The starting design was a nanobody set against the strands and loops of a T9SS type A sorting domain-containing protein from Carboxylicivirga.

Target sequence: MVTLTGVSTLATNLSNEDLYKSLKVYPNPVINEMTIDITNDMAKQIRVFNSTGRIVKAFVQSNELNSIPMGDLPQGIYFLQIKLESSDTTLTRKIVKR

Starting nanobody: QVQLQESGGGLVQAGGSLRLSCAASRSISNILATNWYRQPPGMQRELVATIFVLDYITYADSVKGRFTISRDRARNTVYLQMNSLKPEDTGVYYCNAVRASKSWNTNYDYWGQGTQVTVSS

Backbone model:
């Protein structure tokens, strides 16, 4: 039902677990590109950190930004952070770059 | 201005233990990672351990199984428990906190002054 999904985008009432489930990032492990799929919301800002917490990629919101090129990065562990458009909530996901 | 202060270093015999502390003078918002580095005598600074914003932890291979990093958010402190110490662990240990800028696309670094660890054979 569209209304339920629309209401859930009012993230002010969502728990952290519900917000975590609203974000899907794949494939993981990733080789070339990872897809960011957010239920009923949009990414305001996206950033990727390397294994020491340094930002290696950063993007400002775009209607069409739903994939992140990863092919230029060395193999290793990275972290993806996404700030949601509907709130100041930041979601974080561990990414394995192969 | 936020300051980091390391403590807990000293002289210890091989096989011994030390616990280092990295205390922030006040809470730092938007910390992405806190790192421990060490600089052995006459050598370049090297990464030892990292604790990330979601408590994901990594270690240098040379210290895995012997060192443990942890965090106490209430005290604004990150710890490095060092067990089974070896002479090659000798060096100045530095903590480094990395935070995001307001623009979200650059890092700011905070560094402590360092604490000496000396492991005698």
């Amino acid at each position: 039902m569209v209304t339920l999904t629309g209401v859930s985008t009012l993230a002010t009432n969502l728990s952290n677990e519900d917000l975590y489930k609203s974000l899907k990032v794949y494939p993981n492990p990733v080789i070339n590109e990872m897809t960011i799929d957010i239920t009923n919301d949009m990414a305001k800002q996206i950033r990727v950190f390397n294994s020491t917490g340094r930002i290696v990629k950063a993007f400002v919101q775009s209607n069409e930004l739903n994939s992140i090129p990863m092919g230029d990065l060395p193999q290793g562990i990275y972290f993806l952070q996404i700030k949601l458009e509907s709130s100041d909530t930041t979601l974080t996901r561990k990414i394995v770059k192969r | 201005q936020v300051q980091l202060q390391e403590s807990g270093g000293g002289l210890v015999q091989a096989g011994g233990s030390l616990r280092l502390s990295c205390a922030a003078s006040r809470s730092i918002s938007n910390i992405l990672a806190t790192n421990w580095y060490r600089q052995p005598p006459g050598m370049q600074r090297e990464l030892v351990a990292t604790i990330f914003v979601l408590d994901y932890i990594t270690y240098a291979d040379s210290v895995k199984g012997r060192f443990t990093i942890s965090r106490d958010r209430a005290r604004n402190t990150v710890y490095l428990q060092m067990n089974s110490l070896k002479p090659e662990d000798t060096g100045v240990y530095y903590c480094n906190a990395v935070r995001a800028s307001k623009s979200w696309n650059t890092n700011y670094d905070y560094w402590g002054q360092g604490t000496q660890v000396t492991v005698s054979s």

Residues are numbered sequentially along each chain, not by an antibody scheme. The binder's CDR1 lay against the target's Phe49 and Thr52, and CDR2 covered the area around Phe79. CDR3 reached the target's Arg54 and Ile55 and laid a tryptophan across the strands. All structures and outcomes here were computed, not measured. Each mutant was compared with the baseline, the best design up to then.

## Mutant 1

The binder received threonine in place of Ala33, glutamine in place of Ala100 and lysine in place of Trp104. The alanines had only grazed the target, whereas the tryptophan had covered its Gln45, Ile46, Arg47, Gln81, Lys83 and Thr90. The predicted verdict was weaker binding. No reliable pose emerged, perhaps because a broad ring had given way to a positive charge beside the target's Arg47 and Lys83.

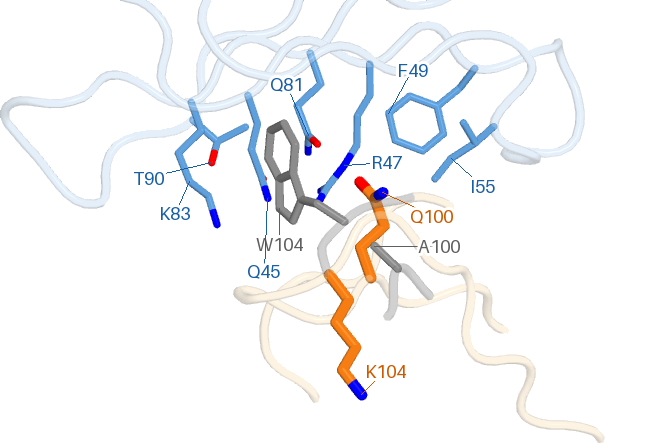
Lysine at 104 and glutamine at 100 near target Arg47 and Lys83, with old side chains gray, new ones orange and target residues blue. Only one of the repeated predictions is pictured each time, with dashes for its possible hydrogen bonds; a bond that most other predictions lack is treated as absent in the text.

## Mutant 2

Aspartate went in place of CDR1's Asn30, which had no lasting contact, and glutamine in place of CDR3's Asn107, which had touched the target's Arg54 and hydrogen-bonded to its Ile55 backbone. Modelled affinity rose, and this became the baseline. Contacts at both positions were unchanged, leaving the gain unexplained.

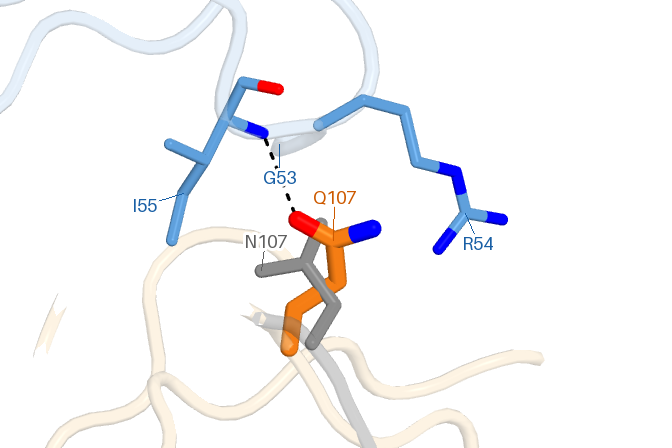
Glutamine at 107 with target Gly53, Arg54 and Ile55.

## Mutant 3

Aspartate stood in place of both Asn35 and Tyr56, and histidine in place of Asp109. Asn35 had hydrogen-bonded to the target's Thr52 backbone, Tyr56 had met its Ile77, Phe79 and Lys94, and Asp109 had formed a salt bridge with its Arg54. The swaps were predicted to be strongly affinity-reducing. The pose became uncertain, plausibly because hydrogen bonding, aromatic contact and charge pairing were disturbed together.

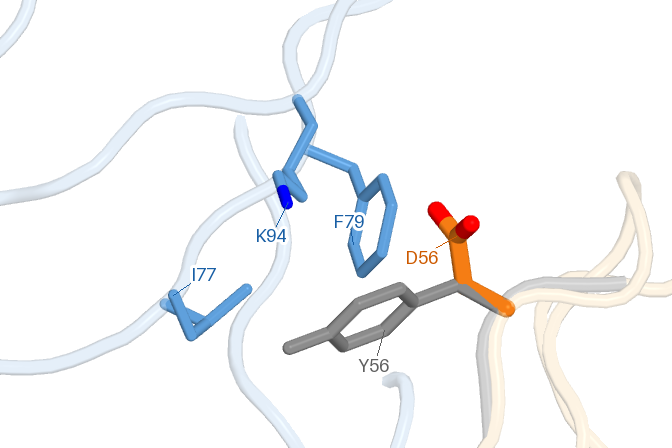
Aspartate at 56, overlaid on the earlier pose, with target Ile77, Phe79 and Lys94.

## Mutant 4

Lysine went in place of Leu32, which had rested on the target's Phe49, Gly53 and Ile55, and arginine in place of Leu54, which had met its Phe79 and Thr92. Computed binding worsened sharply. No dependable pose was found; these largely nonpolar patches probably could not repay the cost of burying charges.

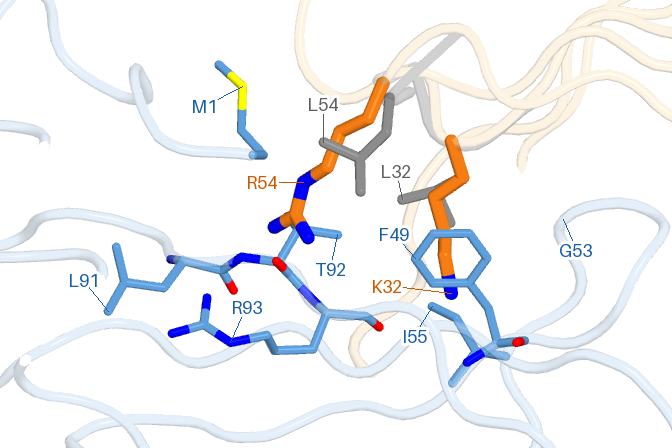
Lysine at 32 and arginine at 54, overlaid on the earlier pose, near target Phe49 and Thr92.

## Mutant 5

This mutant had aspartate in place of Asn35, the partner of the target's Thr52, and leucine in place of CDR2's Phe52, which had touched the target's Ser51 and Phe79. Its predicted affinity was far lower, and its placement unresolved. Aspartate lacks asparagine's hydrogen-bond donor, a possible cause, though neither swap was tested alone.

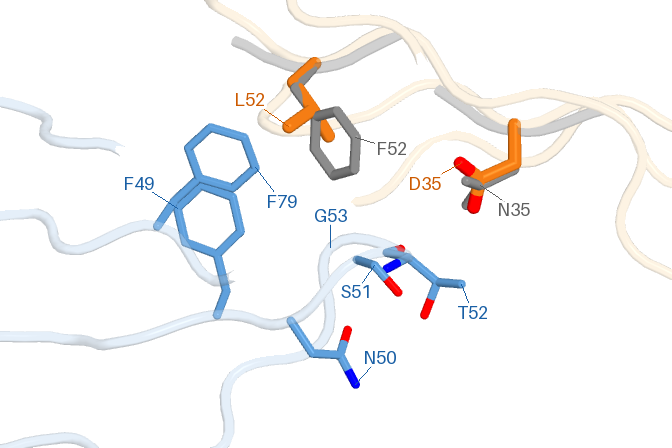
Leucine at 52 and aspartate at 35, overlaid on the earlier pose, near target Thr52 and Phe79.

## Mutant 6

CDR3 took leucine in place of Asn96, isoleucine in place of Val98 and arginine in place of Trp104. These had respectively hydrogen-bonded to the target's Arg54, touched its Gly53 and spanned its strands. The model marked the set as strongly affinity-reducing and settled on no pose. A cation may again have been a poor substitute for the ring.

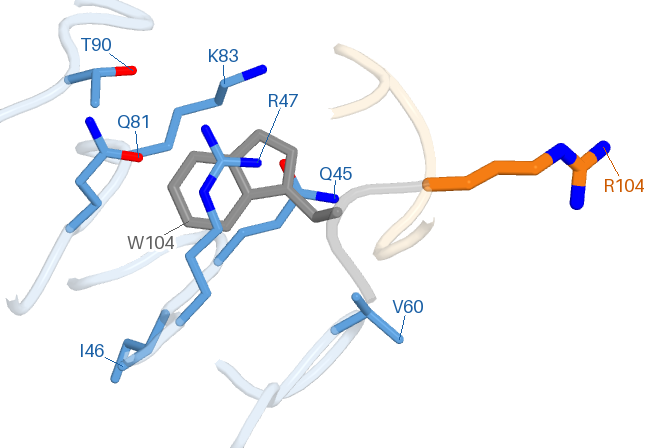
Arginine at 104, overlaid on the earlier pose, near target Arg47 and Lys83.

## Mutant 7

Histidine went in place of Leu32, isoleucine in place of Asn35 and asparagine in place of Leu54, altering the binder's contacts with the target's Phe49, Thr52 and Phe79. The predicted verdict was much weaker binding, with no trustworthy pose. The chemistry was arguably inverted: polar groups faced aromatic rings, and a hydrocarbon replaced a hydrogen-bonding amide.

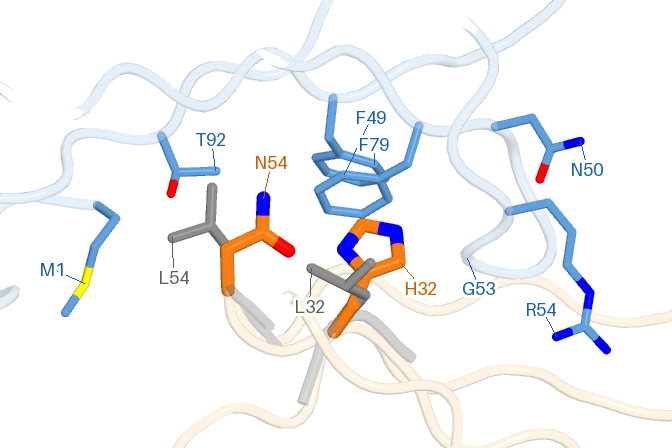
Histidine at 32 and asparagine at 54, overlaid on the earlier pose, near target Phe49 and Phe79.

## Mutant 8

The sole swap was valine in place of Phe52, whose ring had met the target's Ser51 and Phe79. Expected affinity was far higher, making this the baseline. Valine kept those contacts and added the target's Phe49. The binder's Val53 now reached both target phenylalanines and its Ala33 met Thr52, although its Asn96 lost the bond to Arg54. The bulky ring had probably held the surfaces apart.

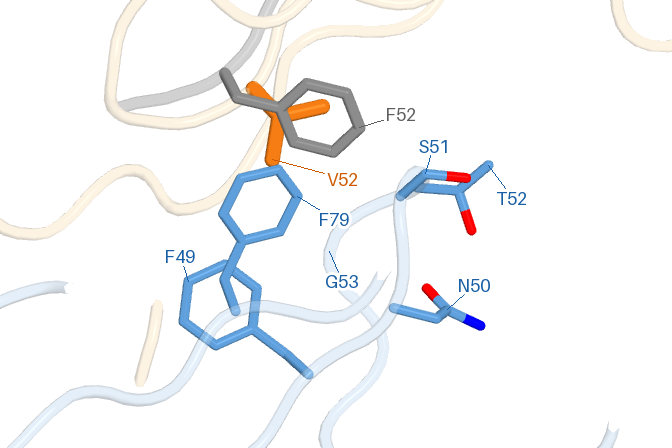
Valine at 52 with target Phe49, Ser51 and Phe79.

## Mutant 9

Threonine went in place of Asn105, which had skimmed the target's Ile55, Ala58 and Val60, and asparagine in place of Gln107, beside its Arg54 and Ile55. The pair was computed to be roughly affinity-neutral and was not kept. Thr105 settled against the target's Ala58, and Asn107 added a hydrogen bond to its Gly53 backbone. The binder's Asp30 and Ser103 also engaged the target's Arg47 and Gln45. Why these contacts brought no gain was unclear.

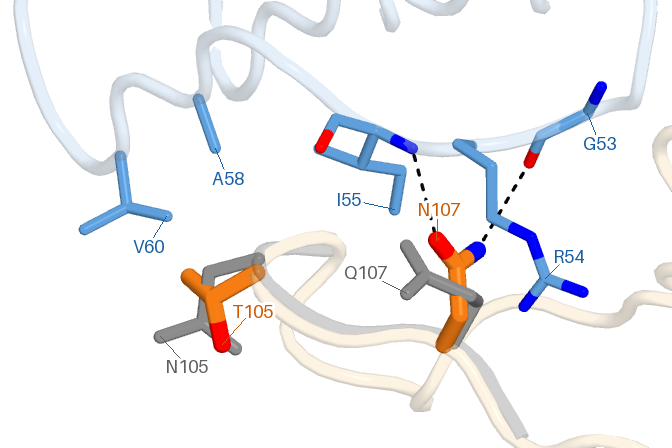
Asparagine at 107 and threonine at 105 near target Gly53, Ile55 and Ala58.

## Mutant 10

The binder took histidine in place of Thr50, isoleucine in place of Val53 and glutamine in place of Trp104. Thr50 had hydrogen-bonded to the target's Ser51 backbone, Val53 had met its Phe49, Phe79 and Thr92, and Trp104 had covered its strands. Predicted binding fell steeply, and no clear pose remained. Glutamine is neutral, so the missing ring may have mattered regardless of charge, though CDR2 crowding was also possible.

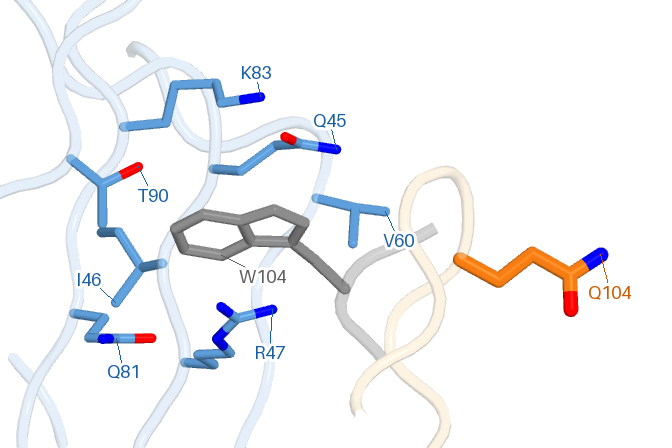
Glutamine at 104, overlaid on the earlier pose, near target Gln45, Arg47 and Gln81.

## Mutant 11

Threonine in place of the lightly engaged Asn105 was tried alone. Modelled affinity was about the same, and the baseline stood. The threonine again met the target's Ala58, apparently too peripheral a contact to matter.

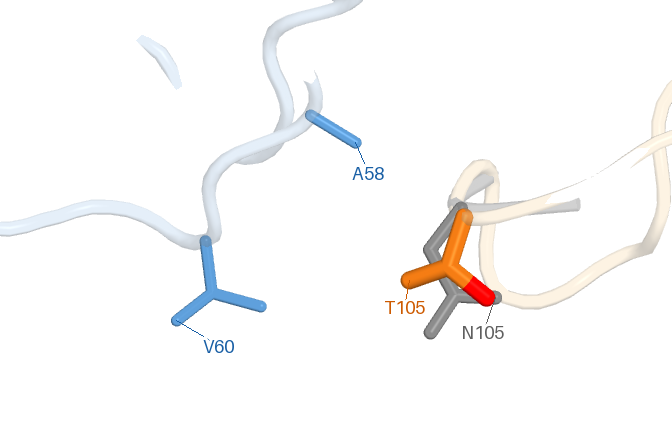
Threonine at 105 with target Ala58 and Val60.

## Mutant 12

Asparagine in place of Gln107, the partner of the target's Ile55 backbone, was also tried alone. It was predicted to be about affinity-neutral and was set aside. The bond to the target's Gly53 reappeared, as did the binder's Asp30 salt bridge and Ser103 backbone hydrogen bond. Either amide seemed to suit this loop.

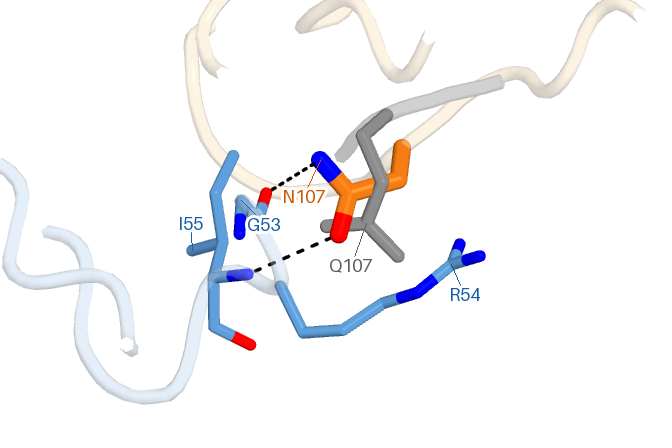
Asparagine at 107 with target Gly53, Arg54 and Ile55.

## Mutant 13

Valine went in place of Leu54, which had touched the target's Phe79 and Thr92, and arginine in place of Gln107, next to its Arg54 and Ile55. The computed verdict was much weaker binding. Valine kept the leucine's partners, but the binder's Val53 lost its contacts. Arg107 gave up the backbone bond and sat near the target's Arg54, suggesting charge repulsion.

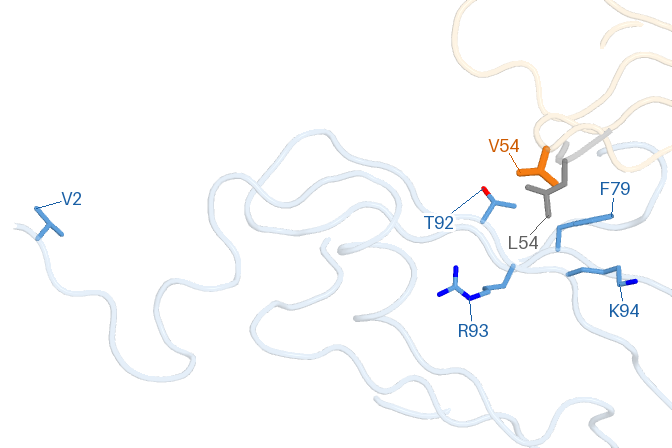
Valine at 54 near target Phe79 and Thr92.

## Mutant 14

This mutant carried tyrosine in place of Asn35, asparagine in place of Gln107 and serine in place of Asp109, all facing the target's loop from Thr52 to Ile55. Its predicted affinity was far lower. Tyr35 still bonded to the target's Thr52, but Ser109 made no lasting contact, and the binder's Leu32, Ala33 and Val52 lost contacts. The missing salt bridge, tyrosine's bulk or both were the likely cause.

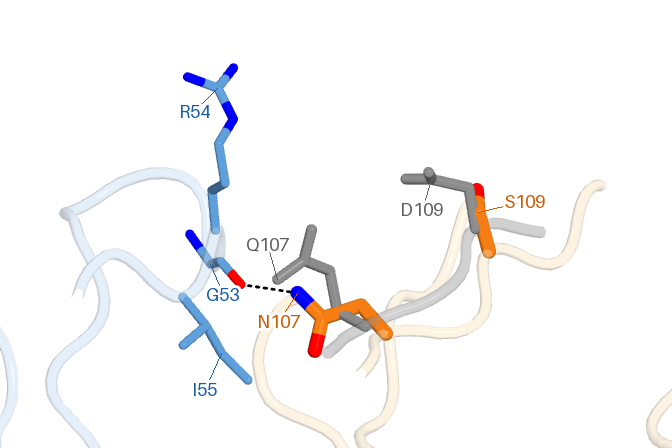
Asparagine at 107 and serine at 109 near target Arg54 and Ile55.

## Mutant 15

Phenylalanine went in place of Tyr56, which had lain on the target's Ile77, Phe79 and Lys94, and tryptophan in place of Asp109, the partner of its Arg54. The model rated the pair strongly affinity-reducing. Phe56 kept the tyrosine's contacts while Trp109 found no stable partner, which pointed to the lost salt bridge without isolating it.

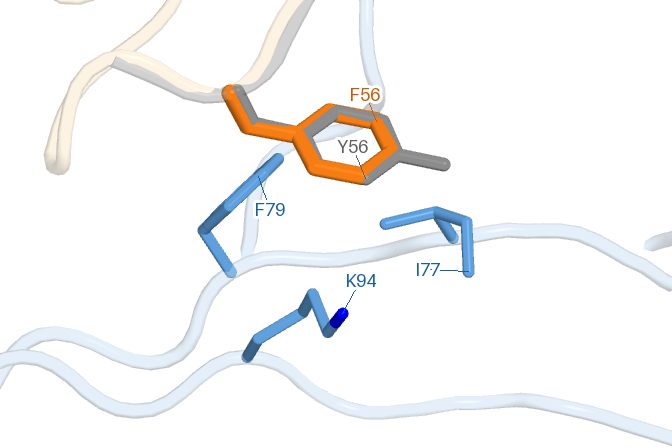
Phenylalanine at 56 with target Ile77, Phe79 and Lys94.

## Mutant 16

The binder received alanine in place of Val52, threonine in place of Ser101 and asparagine in place of Gln107. These had respectively met the target's Phe49, Ser51 and Phe79, brushed its Arg47, and bonded to its Ile55. Predicted binding improved, and this became the baseline. Ala52 touched only the target's Phe79, Thr101 made no lasting contact, and the extra polar contacts of mutant 12 returned. Further trimming at 52 may have eased the fit, but no swap could be credited alone.

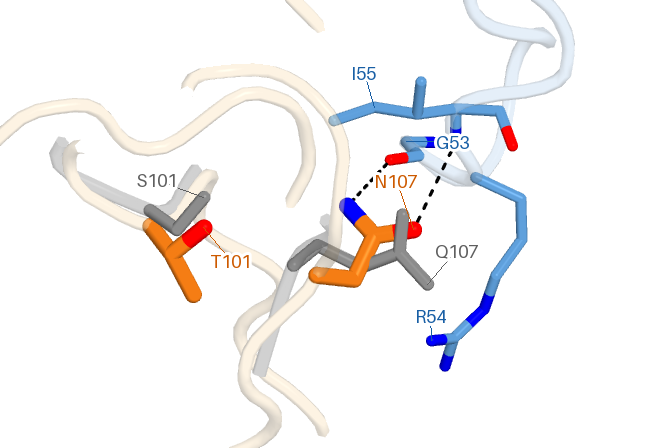
Asparagine at 107 and threonine at 101, with target Gly53, Arg54 and Ile55.

## Mutant 17

Threonine went in place of Val53, which had met the target's Phe49, Phe79 and Thr92, and phenylalanine in place of Ala100, which had grazed its Arg47 and Ile55. Expected affinity was lower, so the baseline stood. Thr53 lost the target's Thr92. Phe100 leaned on the target's Arg47, whose salt bridge with the binder's Asp30 disappeared. A hydroxyl in a nonpolar patch, or a ring displacing that bridge, could have been responsible.

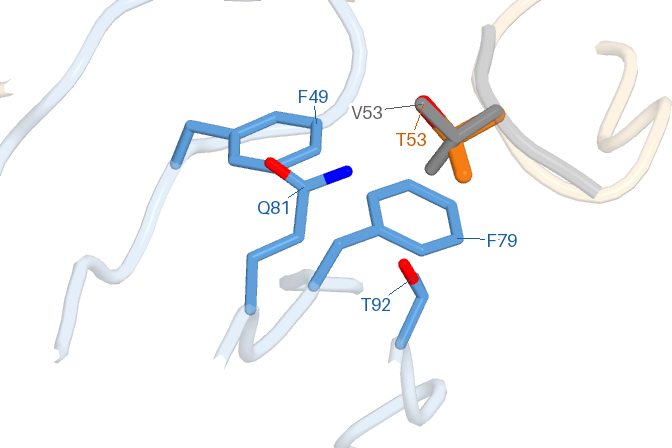
Threonine at 53 with target Phe49, Phe79 and Thr92.

## What the predictions favored

The best design was mutant 16, predicted to bind far better than the start, with a confidently modelled interface. It carried aspartate in place of Asn30, alanine in place of Phe52 and threonine in place of Ser101, with Asn107 restored.

Final nanobody: QVQLQESGGGLVQAGGSLRLSCAASRSISDILATNWYRQPPGMQRELVATIAVLDYITYADSVKGRFTISRDRARNTVYLQMNSLKPEDTGVYYCNAVRATKSWNTNYDYWGQGTQVTVSS

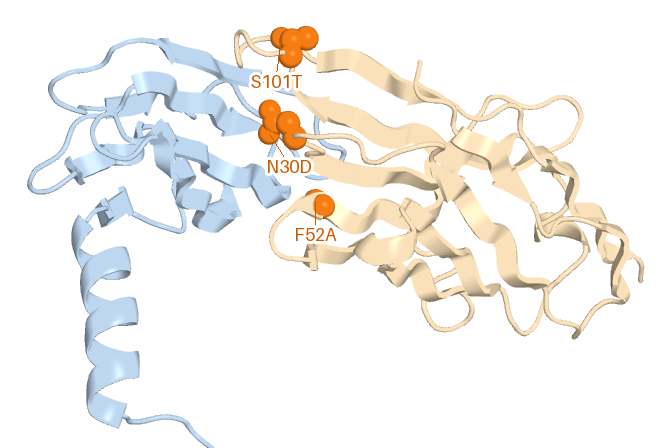
The final complex, target pale blue and binder pale orange, with side chains that differ from the start as orange spheres.

The predictions favored a small side chain at binder position 52, with nonpolar Leu32, Val53 and Leu54 and an aromatic ring at 56 covering the target's Phe49 and Phe79 patch. They favored Trp104 across the strands and neutral amides at 35 and 107 for the backbone of the target's loop. Acidic residues suited its arginines, with Asp109 at Arg54 and, less certainly, Asp30 at Arg47.

Most of these preferences were inferred from combined swaps. On that evidence, the predictions argued against bulk at 52, polar or charged groups on the nonpolar patch, positive charges near the target's arginines, and any loss of Trp104 or Asp109.